Fitting a minibinder to a rhodanese-like protein

The surface covered by this binder was a patch of loops, bordered by parts of helices and a strand, on a rhodanese-like protein from Alphaproteobacteria. It offered polar and charged side chains, exposed backbone and some nonpolar surface. The binder, a 63-residue minibinder, met it with its second and third helices and the loop between them.

Target sequence: MNKTMKDFVAESRQKTQGSVEAANADGLVLDVREAHELDEDGRVPDAVHVPRGFLEAKADVTNEGGEKALHAAHSSGRPVHVLCASGARASLAAATLDEMGYIAQPIEGGLEGWREAGRPVEGGKAGSE

Starting binder sequence: MRLVDEVERFMDEHGASAENRKRLGYLRRFAERNADNPRGRRLALRHLRRLYEDAQAEAAARQ

Co-folded model of the target and the binder:
């Protein structure tokens, strides 16, 4: 039986440090959406943006070209709270970060949950659409 | 959560940078919210031990 995306997400949630409600997401916010999604739907202020496809390279603390804010969270123990639109990408990203030694959790409800919790979103062309 | 309280007592007694107190806050909240997740607890404890070492080093540097 070949695995589906649902299978990978279910497995990732069993292996990781759980998820975080948007109201409680006070760690480093990591946005793994593609750049056009940020332009269209808005972005979280002060979030670090690393599209999912670059994550492993940017999160690798031995990579001098990696993302400094992520590496700082790795060394300090600051939780990384992963944001996407639907939650699936965030769950897989958090599982990857967990294997790399991060404290990492997907944000429940993604960007929509973030808005519903009253958290700030900048830019974009529409609100919670 | 006994280690997080021990680190806090050390910081209160010897002083701590704002950065290290922020780290303690992150780890306390994470540990409280994820008390029933064994992997989360292990990672939090690892980071709390490192924070304790860092706090001890910064206190020693002030003497």
């Amino acid at each position: 039986m070949n695995k589906t995306m649902k299978d990978f997400v279910a497995e990732s949630r069993q292996k990781t440090q759980g998820s975080v409600e948007a109201a409680n997401a006070d760690g480093l916010v990591l946005d793994v959406r593609e750049a056009h999604e940020l332009d269209e739907d808005g972005r979280v202020p002060d979030a670090v943006h690393v599209p999912r496809g670059f994550l492993e390279a940017k999160a690798d603390v031995t990579n001098e070209g990696g993302e400094k804010a992520l590496h700082a969270a790795h060394s300090s123990g600051r939780p990384v709270h992963v944001l996407c639109a639907s939650g699936a990408r965030a769950s897989l990203a958090a599982a990857t970060l967990d294997e790399m030694g991060y404290i990492a959790q997907p944000i429940e409800g993604g960007l929509e949950g973030w808005r519903e919790a009253g958290r700030p979103v900048e830019g974009g062309k529409a609100g919670s659409e | 959560m006994r280690l997080v309280d021990e680190v806090e007592r050390f910081m209160d007694e010897h002083g701590a940078s704002a950065e290290n107190r922020k780290r303690l806050g992150y780890l306390r909240r994470f540990a409280e919210r994820n008390a029933d997740n064994p992997r989360g607890r292990r990672l939090a404890l690892r980071h709390l031990r490192r924070l304790y070492e860092d706090a001890q080093a910064e206190a020693a540097a002030r003497q």

All structures and effects on binding described here were computed, not measured in a laboratory. Each design made one substitution in the current lead, meaning the best binder so far, and was compared with it. The starting sequence was the first lead.

What Arg29→Gln did to predicted binding was weaken it. On the binder's second helix, Arg29 had formed a salt bridge with the target's Asp26, and with glutamine there the binder could not be placed reliably. Glutamine can donate hydrogen bonds, but it is shorter and neutral, so losing the charge pairing was the likely cause. Arginine stayed.

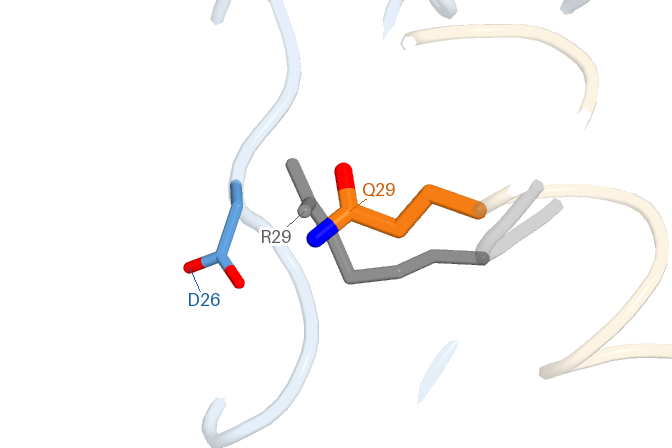
Arg29→Gln beside the target's Asp26, with the old side chain in gray, the new one in orange and the target residue in blue. Throughout, dashed lines are the polar contacts of just the one model drawn; the discussion ignores those that don't recur across predictions.

As a result of Arg23→Met, predicted affinity toward the target fell. Arg23, also on the second helix, had rested against the target's Ser76 and hydrogen-bonded to its backbone. The variant had no dependable bound arrangement and was dropped. Methionine is long and flexible too, but its side chain cannot donate a hydrogen bond, which probably mattered here.

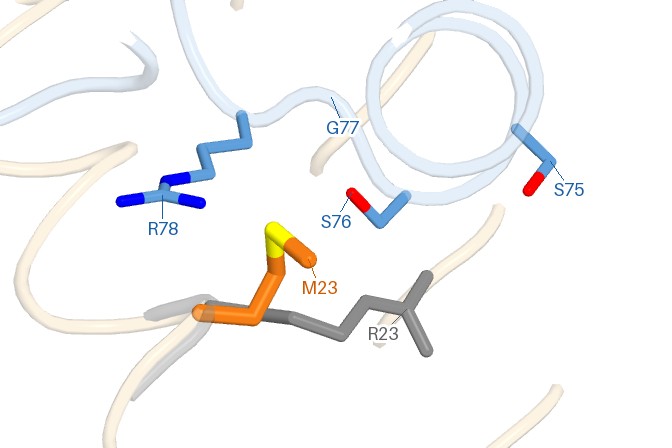
Arg23→Met, overlaid on the earlier design's pose, near the target's Ser75, Ser76, Gly77 and Arg78.

Computed affinity following Arg33→Ser turned out lower. From the second helix, Arg33 had lain against the target's Asn24, hydrogen-bonded to its backbone and formed a salt bridge with the target's Asp26. How the variant would sit was uncertain, but a small, uncharged serine presumably had neither the reach nor the charge for these jobs. The current lead was unchanged.

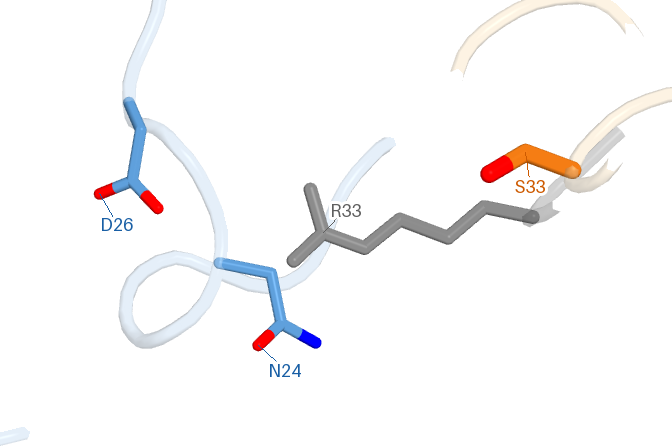
Arg33→Ser with the target's Asn24 and Asp26.

With Arg39→Tyr, the binder was predicted to bind less readily. Arg39, on the third helix, had engaged the target's Asp98 through a salt bridge, a backbone hydrogen bond and close packing. No trustworthy complex emerged for the variant, which was set aside. A bulky, neutral ring may have been a poor partner for that acidic site.

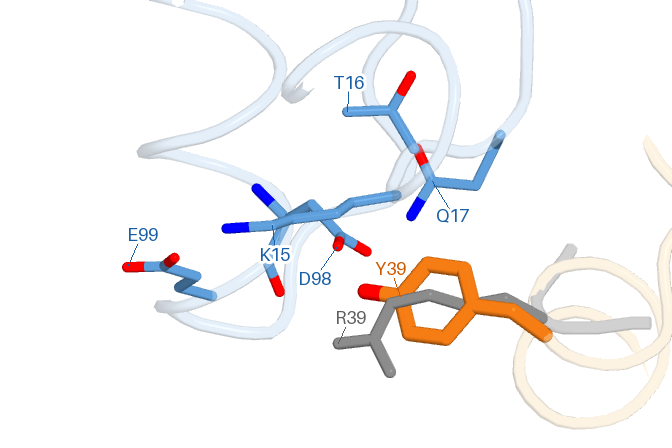
Arg39→Tyr, overlaid on the earlier design's pose, among the target's Lys15, Thr16, Gln17, Asp98 and Glu99.

The modelled effect of His47→Met was to weaken binding. His47, on the third helix, had touched the target's Gly77 and Ile103 and hydrogen-bonded to the backbone of that glycine. Methionine could plausibly supply nonpolar contact but not the same hydrogen bond, although the variant's placement was too uncertain to confirm this. Histidine was retained.

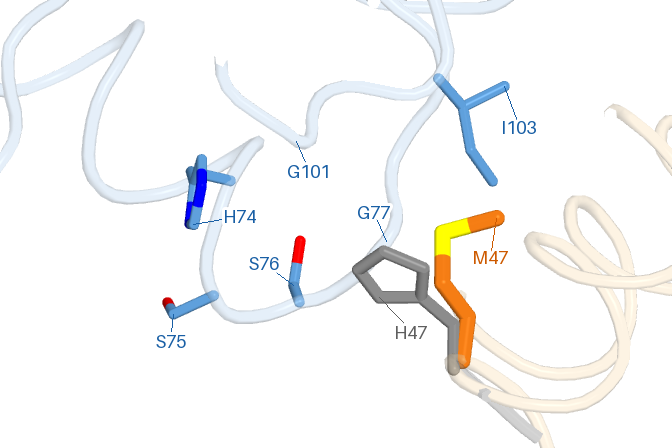
His47→Met, overlaid on the earlier design's pose, near target residues including Gly77, Gly101 and Ile103.

As a result of Asn37→Asp, some predicted affinity was lost. In the binder's connecting loop, Asn37 had hydrogen-bonded to the backbone of the target's Thr16 and Gln17 while leaning on the latter. Aspartate has nearly the same shape, but it is negative and its side chain cannot donate hydrogen bonds, so it might have been repelled by backbone carbonyls. The variant could not be positioned with confidence and was not kept.

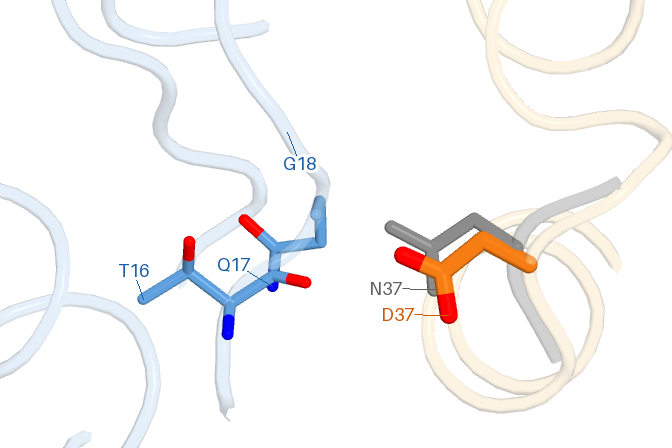
Asn37→Asp, overlaid on the earlier design's pose, beside the target's Thr16, Gln17 and Gly18.

Predicted affinity following Gly40→Ala turned out much higher. Gly40, on the third helix, had only grazed the target's Gln17, whereas alanine settled against it. The added methyl group probably filled a small gap. Alanine also favors a helix more than glycine does, which may have steadied this part of the binder. This design became the current lead.

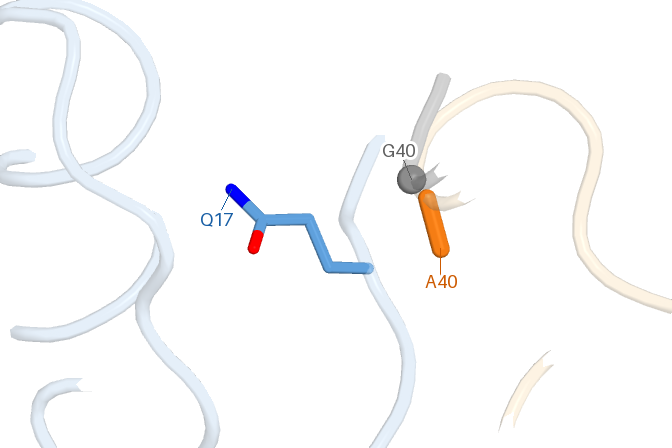
Gly40→Ala next to the target's Gln17.

With Tyr26→Trp added, the binder was expected to bind more readily. Its Tyr26, on the second helix, had lain against the target's Arg78 and Pro79 and hydrogen-bonded to that arginine. Tryptophan kept the packing without the hydrogen bond. Its broader ring likely covered the proline and arginine well enough to outweigh the loss. The current lead now carried Trp26 and Ala40.

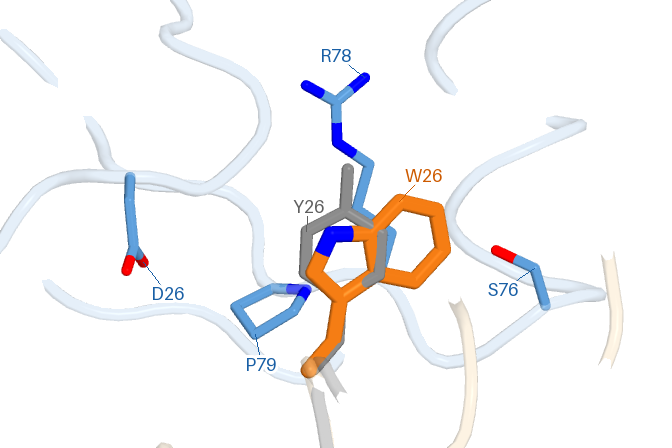
Tyr26→Trp with the target's Asp26, Ser76, Arg78 and Pro79.

What Arg39→His did to predicted binding was leave it about as it was. In the current lead, Arg39 touched the target's Thr16 and formed a salt bridge with its Asp98. Histidine contacted the target's Thr16, Gln17 and Asp98, hydrogen-bonding to the aspartate, while the binder's Leu43 gained contact with the target's Ile103. These contacts apparently made up for the salt bridge, as tyrosine had not in the starting binder. With no clear gain, Arg39 stayed.

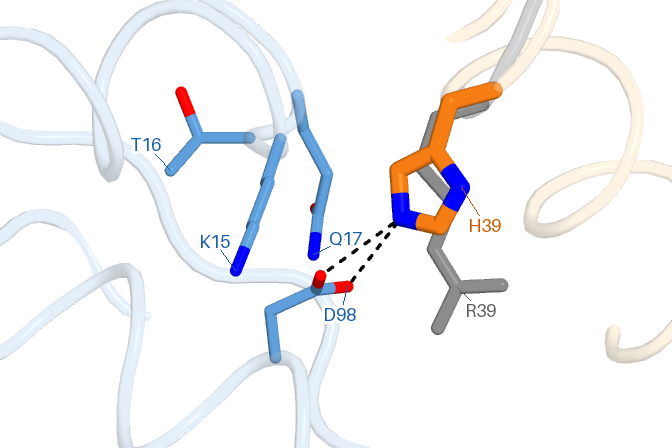
Arg39→His among the target's Lys15, Thr16, Gln17 and Asp98.

As a result of Leu43→Met, the binder gained predicted affinity. On the third helix, Leu43 had rested on the target's Gln17, and methionine extended that contact to the target's Gly101 and Tyr102. Elsewhere, the binder's Arg39 came to lie against the target's Asp98, and its His47 and Arg50 gained hydrogen bonds to the target backbone at Gly101 and His74, respectively. The longer, unbranched side chain may have let the whole helix seat better. Met43 joined Trp26 and Ala40 in the current lead.

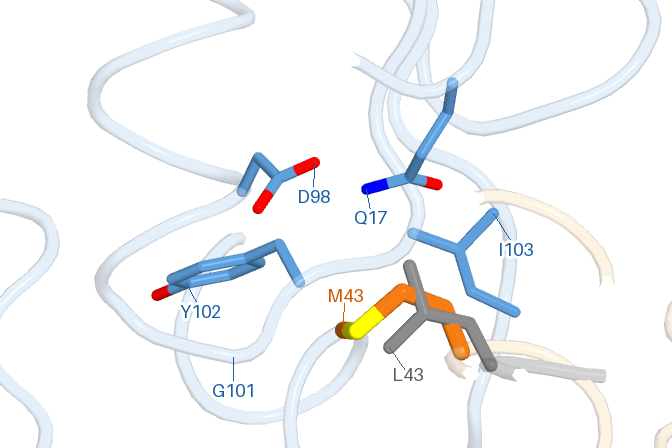
Leu43→Met with the target's Gln17, Asp98, Gly101, Tyr102 and Ile103.

Modelled affinity following Arg23→Leu turned out far lower. The binder's Arg23 had been hydrogen-bonding to the target backbone at Ser75 and Ser76, whereas leucine simply lay against the target's Ser76 and Arg78. The binder's His47 and Arg50 also lost their hydrogen bonds to the target backbone, and its Met43 traded the target's Tyr102 for Ile103. New packing and a backbone hydrogen bond between binder Trp26 and target Asp26 evidently did not compensate. Arginine, which seemed to anchor this end of the interface, was kept.

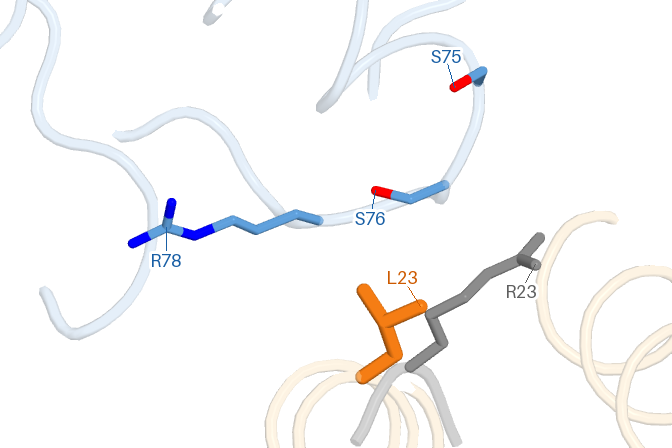
Arg23→Leu near the target's Ser75, Ser76 and Arg78.

Carrying Trp26→Gln, the binder was predicted to bind less readily. Tryptophan had covered the target's Arg78 and Pro79, but glutamine reached only the arginine. The binder's Phe30 picked up the target's Pro79 while leaving its Gln17, and binder Met43 lost target Tyr102. Together with the earlier gain over tyrosine, this suggested that broad aromatic surface was what the position needed. Trp26 remained.

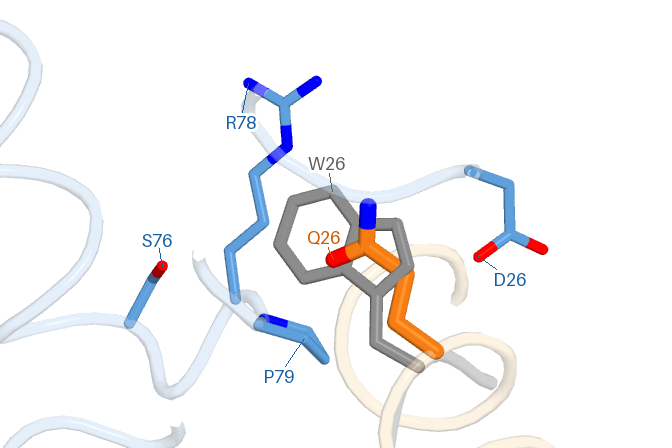
Trp26→Gln with the target's Asp26, Ser76, Arg78 and Pro79.

The computed effect of Arg23→Tyr was to weaken binding greatly. Where arginine had hydrogen-bonded to the backbone of the target's Ser75 and Ser76, tyrosine left no reliable complex to inspect, and the design was discarded. Methionine, leucine and tyrosine had now all fallen short here, suggesting that neither bulk nor a hydroxyl could replace arginine's flexible reach and charged, hydrogen-donating tip.

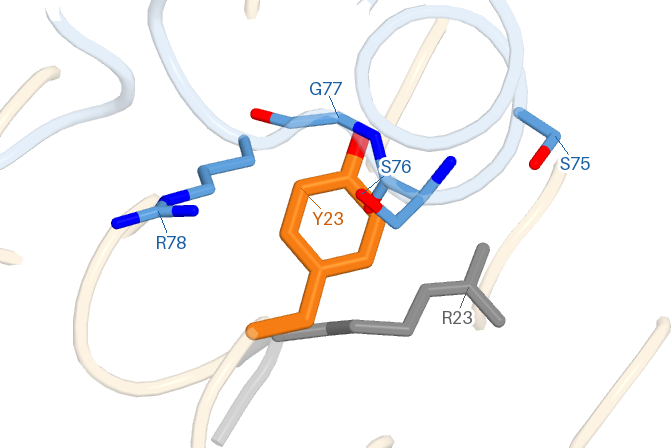
Arg23→Tyr, overlaid on the earlier design's pose, near the target's Ser75, Ser76, Gly77 and Arg78.

As a result of Ala40→Val, a great deal of predicted affinity was lost. Valine still met the target's Gln17, as alanine had, but the binder's Asn37 no longer nestled against that glutamine, and its Arg39 lost its packing with the target's Asp98. The branched side chain was probably too large for the space and pushed its neighbors out of position. Alanine, which had outdone both a smaller and a larger residue, stayed.

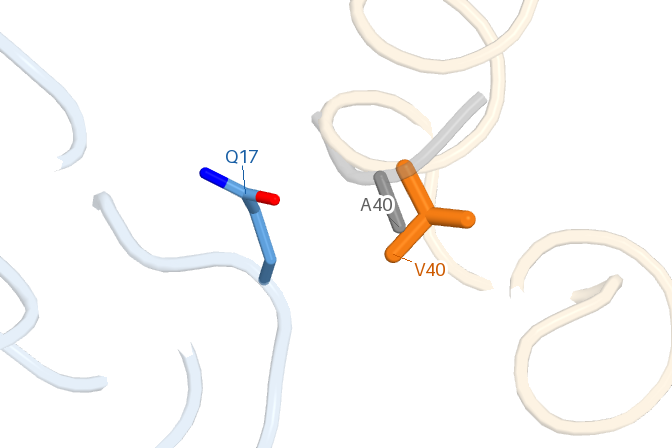
Ala40→Val next to the target's Gln17.

Predicted affinity following Arg50→Asn turned out essentially unchanged. Arg50, on the third helix, had hydrogen-bonded to the backbone of the target's His74, while asparagine made no lasting contact with the target. That bond therefore seemed to contribute little, perhaps because water could satisfy the same groups. The current lead kept its arginine.

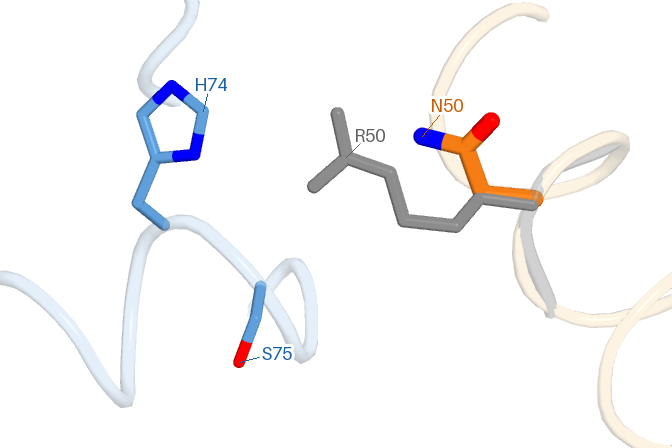
Arg50→Asn near the target's His74 and Ser75.

With Phe30→Asn, the binder was expected to bind less readily. From the second helix, Phe30 had spread across the target's Gln17, Ile103 and Gln105. Asparagine instead touched the target's Pro79 and hydrogen-bonded to its Gln105, while the binder's Asn34 lost its own bond to that residue. Binder Arg39 shifted its packing from target Asp98 to Lys15, and binder Met43 gained target Ile103. These rearrangements apparently could not replace the ring's nonpolar coverage, and Phe30 was retained.

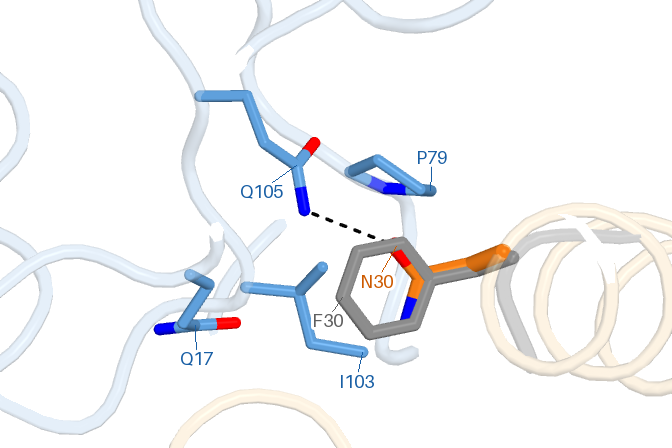
Phe30→Asn among the target's Gln17, Pro79, Ile103 and Gln105.

What Leu27→His did to modelled binding was weaken it. At this second-helix position, both side chains touched the target's Gly77, and the only contact lost was between the binder's Met43 and the target's Tyr102. The contacts did not clearly explain the result, though burying a more polar side chain may have carried a cost. Leucine stayed.

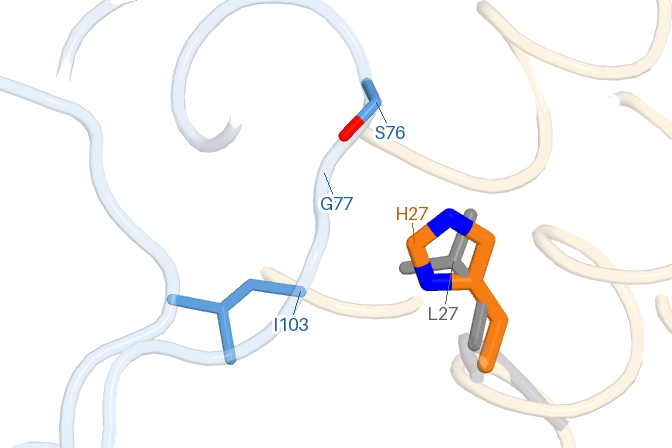
Leu27→His beside the target's Ser76, Gly77 and Ile103.

As a result of Asn34→Gln, predicted affinity fell sharply. Asn34, on the second helix, had hydrogen-bonded to the target's Gln105, whereas glutamine merely brushed the target's Gln17, Gly18, Ser19 and Gln105. Both side chains end in an amide, so the extra methylene group probably carried it out of hydrogen-bonding alignment. The substitution was not kept.

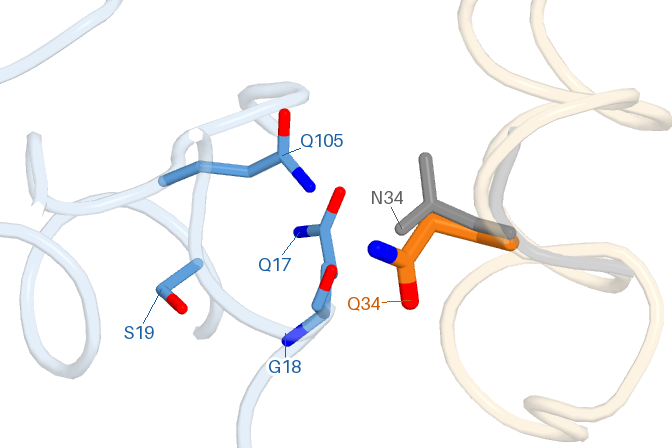
Asn34→Gln with the target's Gln17, Gly18, Ser19 and Gln105.

The best design overall carried Tyr26→Trp/Gly40→Ala/Leu43→Met. It was predicted to bind far better than the starting binder, and its interface was modelled with confidence.

Final binder sequence: MRLVDEVERFMDEHGASAENRKRLGWLRRFAERNADNPRARRMALRHLRRLYEDAQAEAAARQ

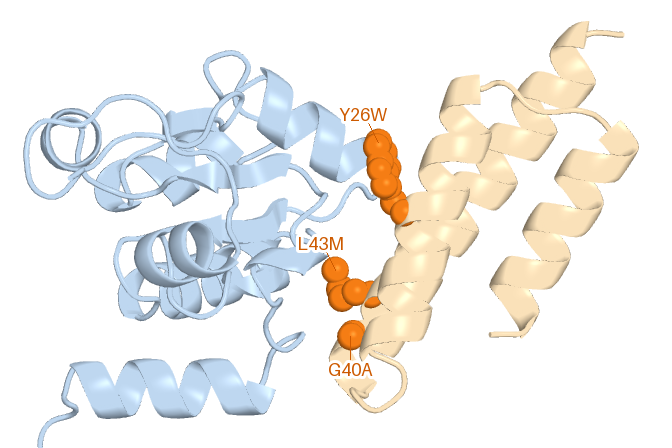
The whole final complex, with the target in pale blue, the binder in pale orange and the side chains changed by Tyr26→Trp/Gly40→Ala/Leu43→Met as orange spheres.

For this target, the predictions favored close packing matched to the space available. On the binder, that meant tryptophan at position 26 over the target's Arg78 and Pro79, leucine at 27 beside its Gly77, and phenylalanine at 30 across its Gln17, Ile103 and Gln105. The target's Gln17 was also best served by a small alanine at binder position 40 and a flexible methionine at 43, which reached on to the target's Gly101 and Tyr102.

Around that packing, the predictions favored well-placed polar groups. The binder's Arg23, Asn37 and His47 bonded to target backbone, its Arg29 and Arg33 paired with the target's Asp26, and its Asn34 met the target's Gln105. There was more freedom at binder position 39, which accepted histidine though not tyrosine, and at 50, which tolerated asparagine. The predictions argued against removing the other polar anchors or putting polar side chains at binder positions 26, 27 and 30 in place of tryptophan, leucine and phenylalanine. They argued most strongly against leucine or tyrosine at 23, a longer amide at 34 and a branched side chain at 40.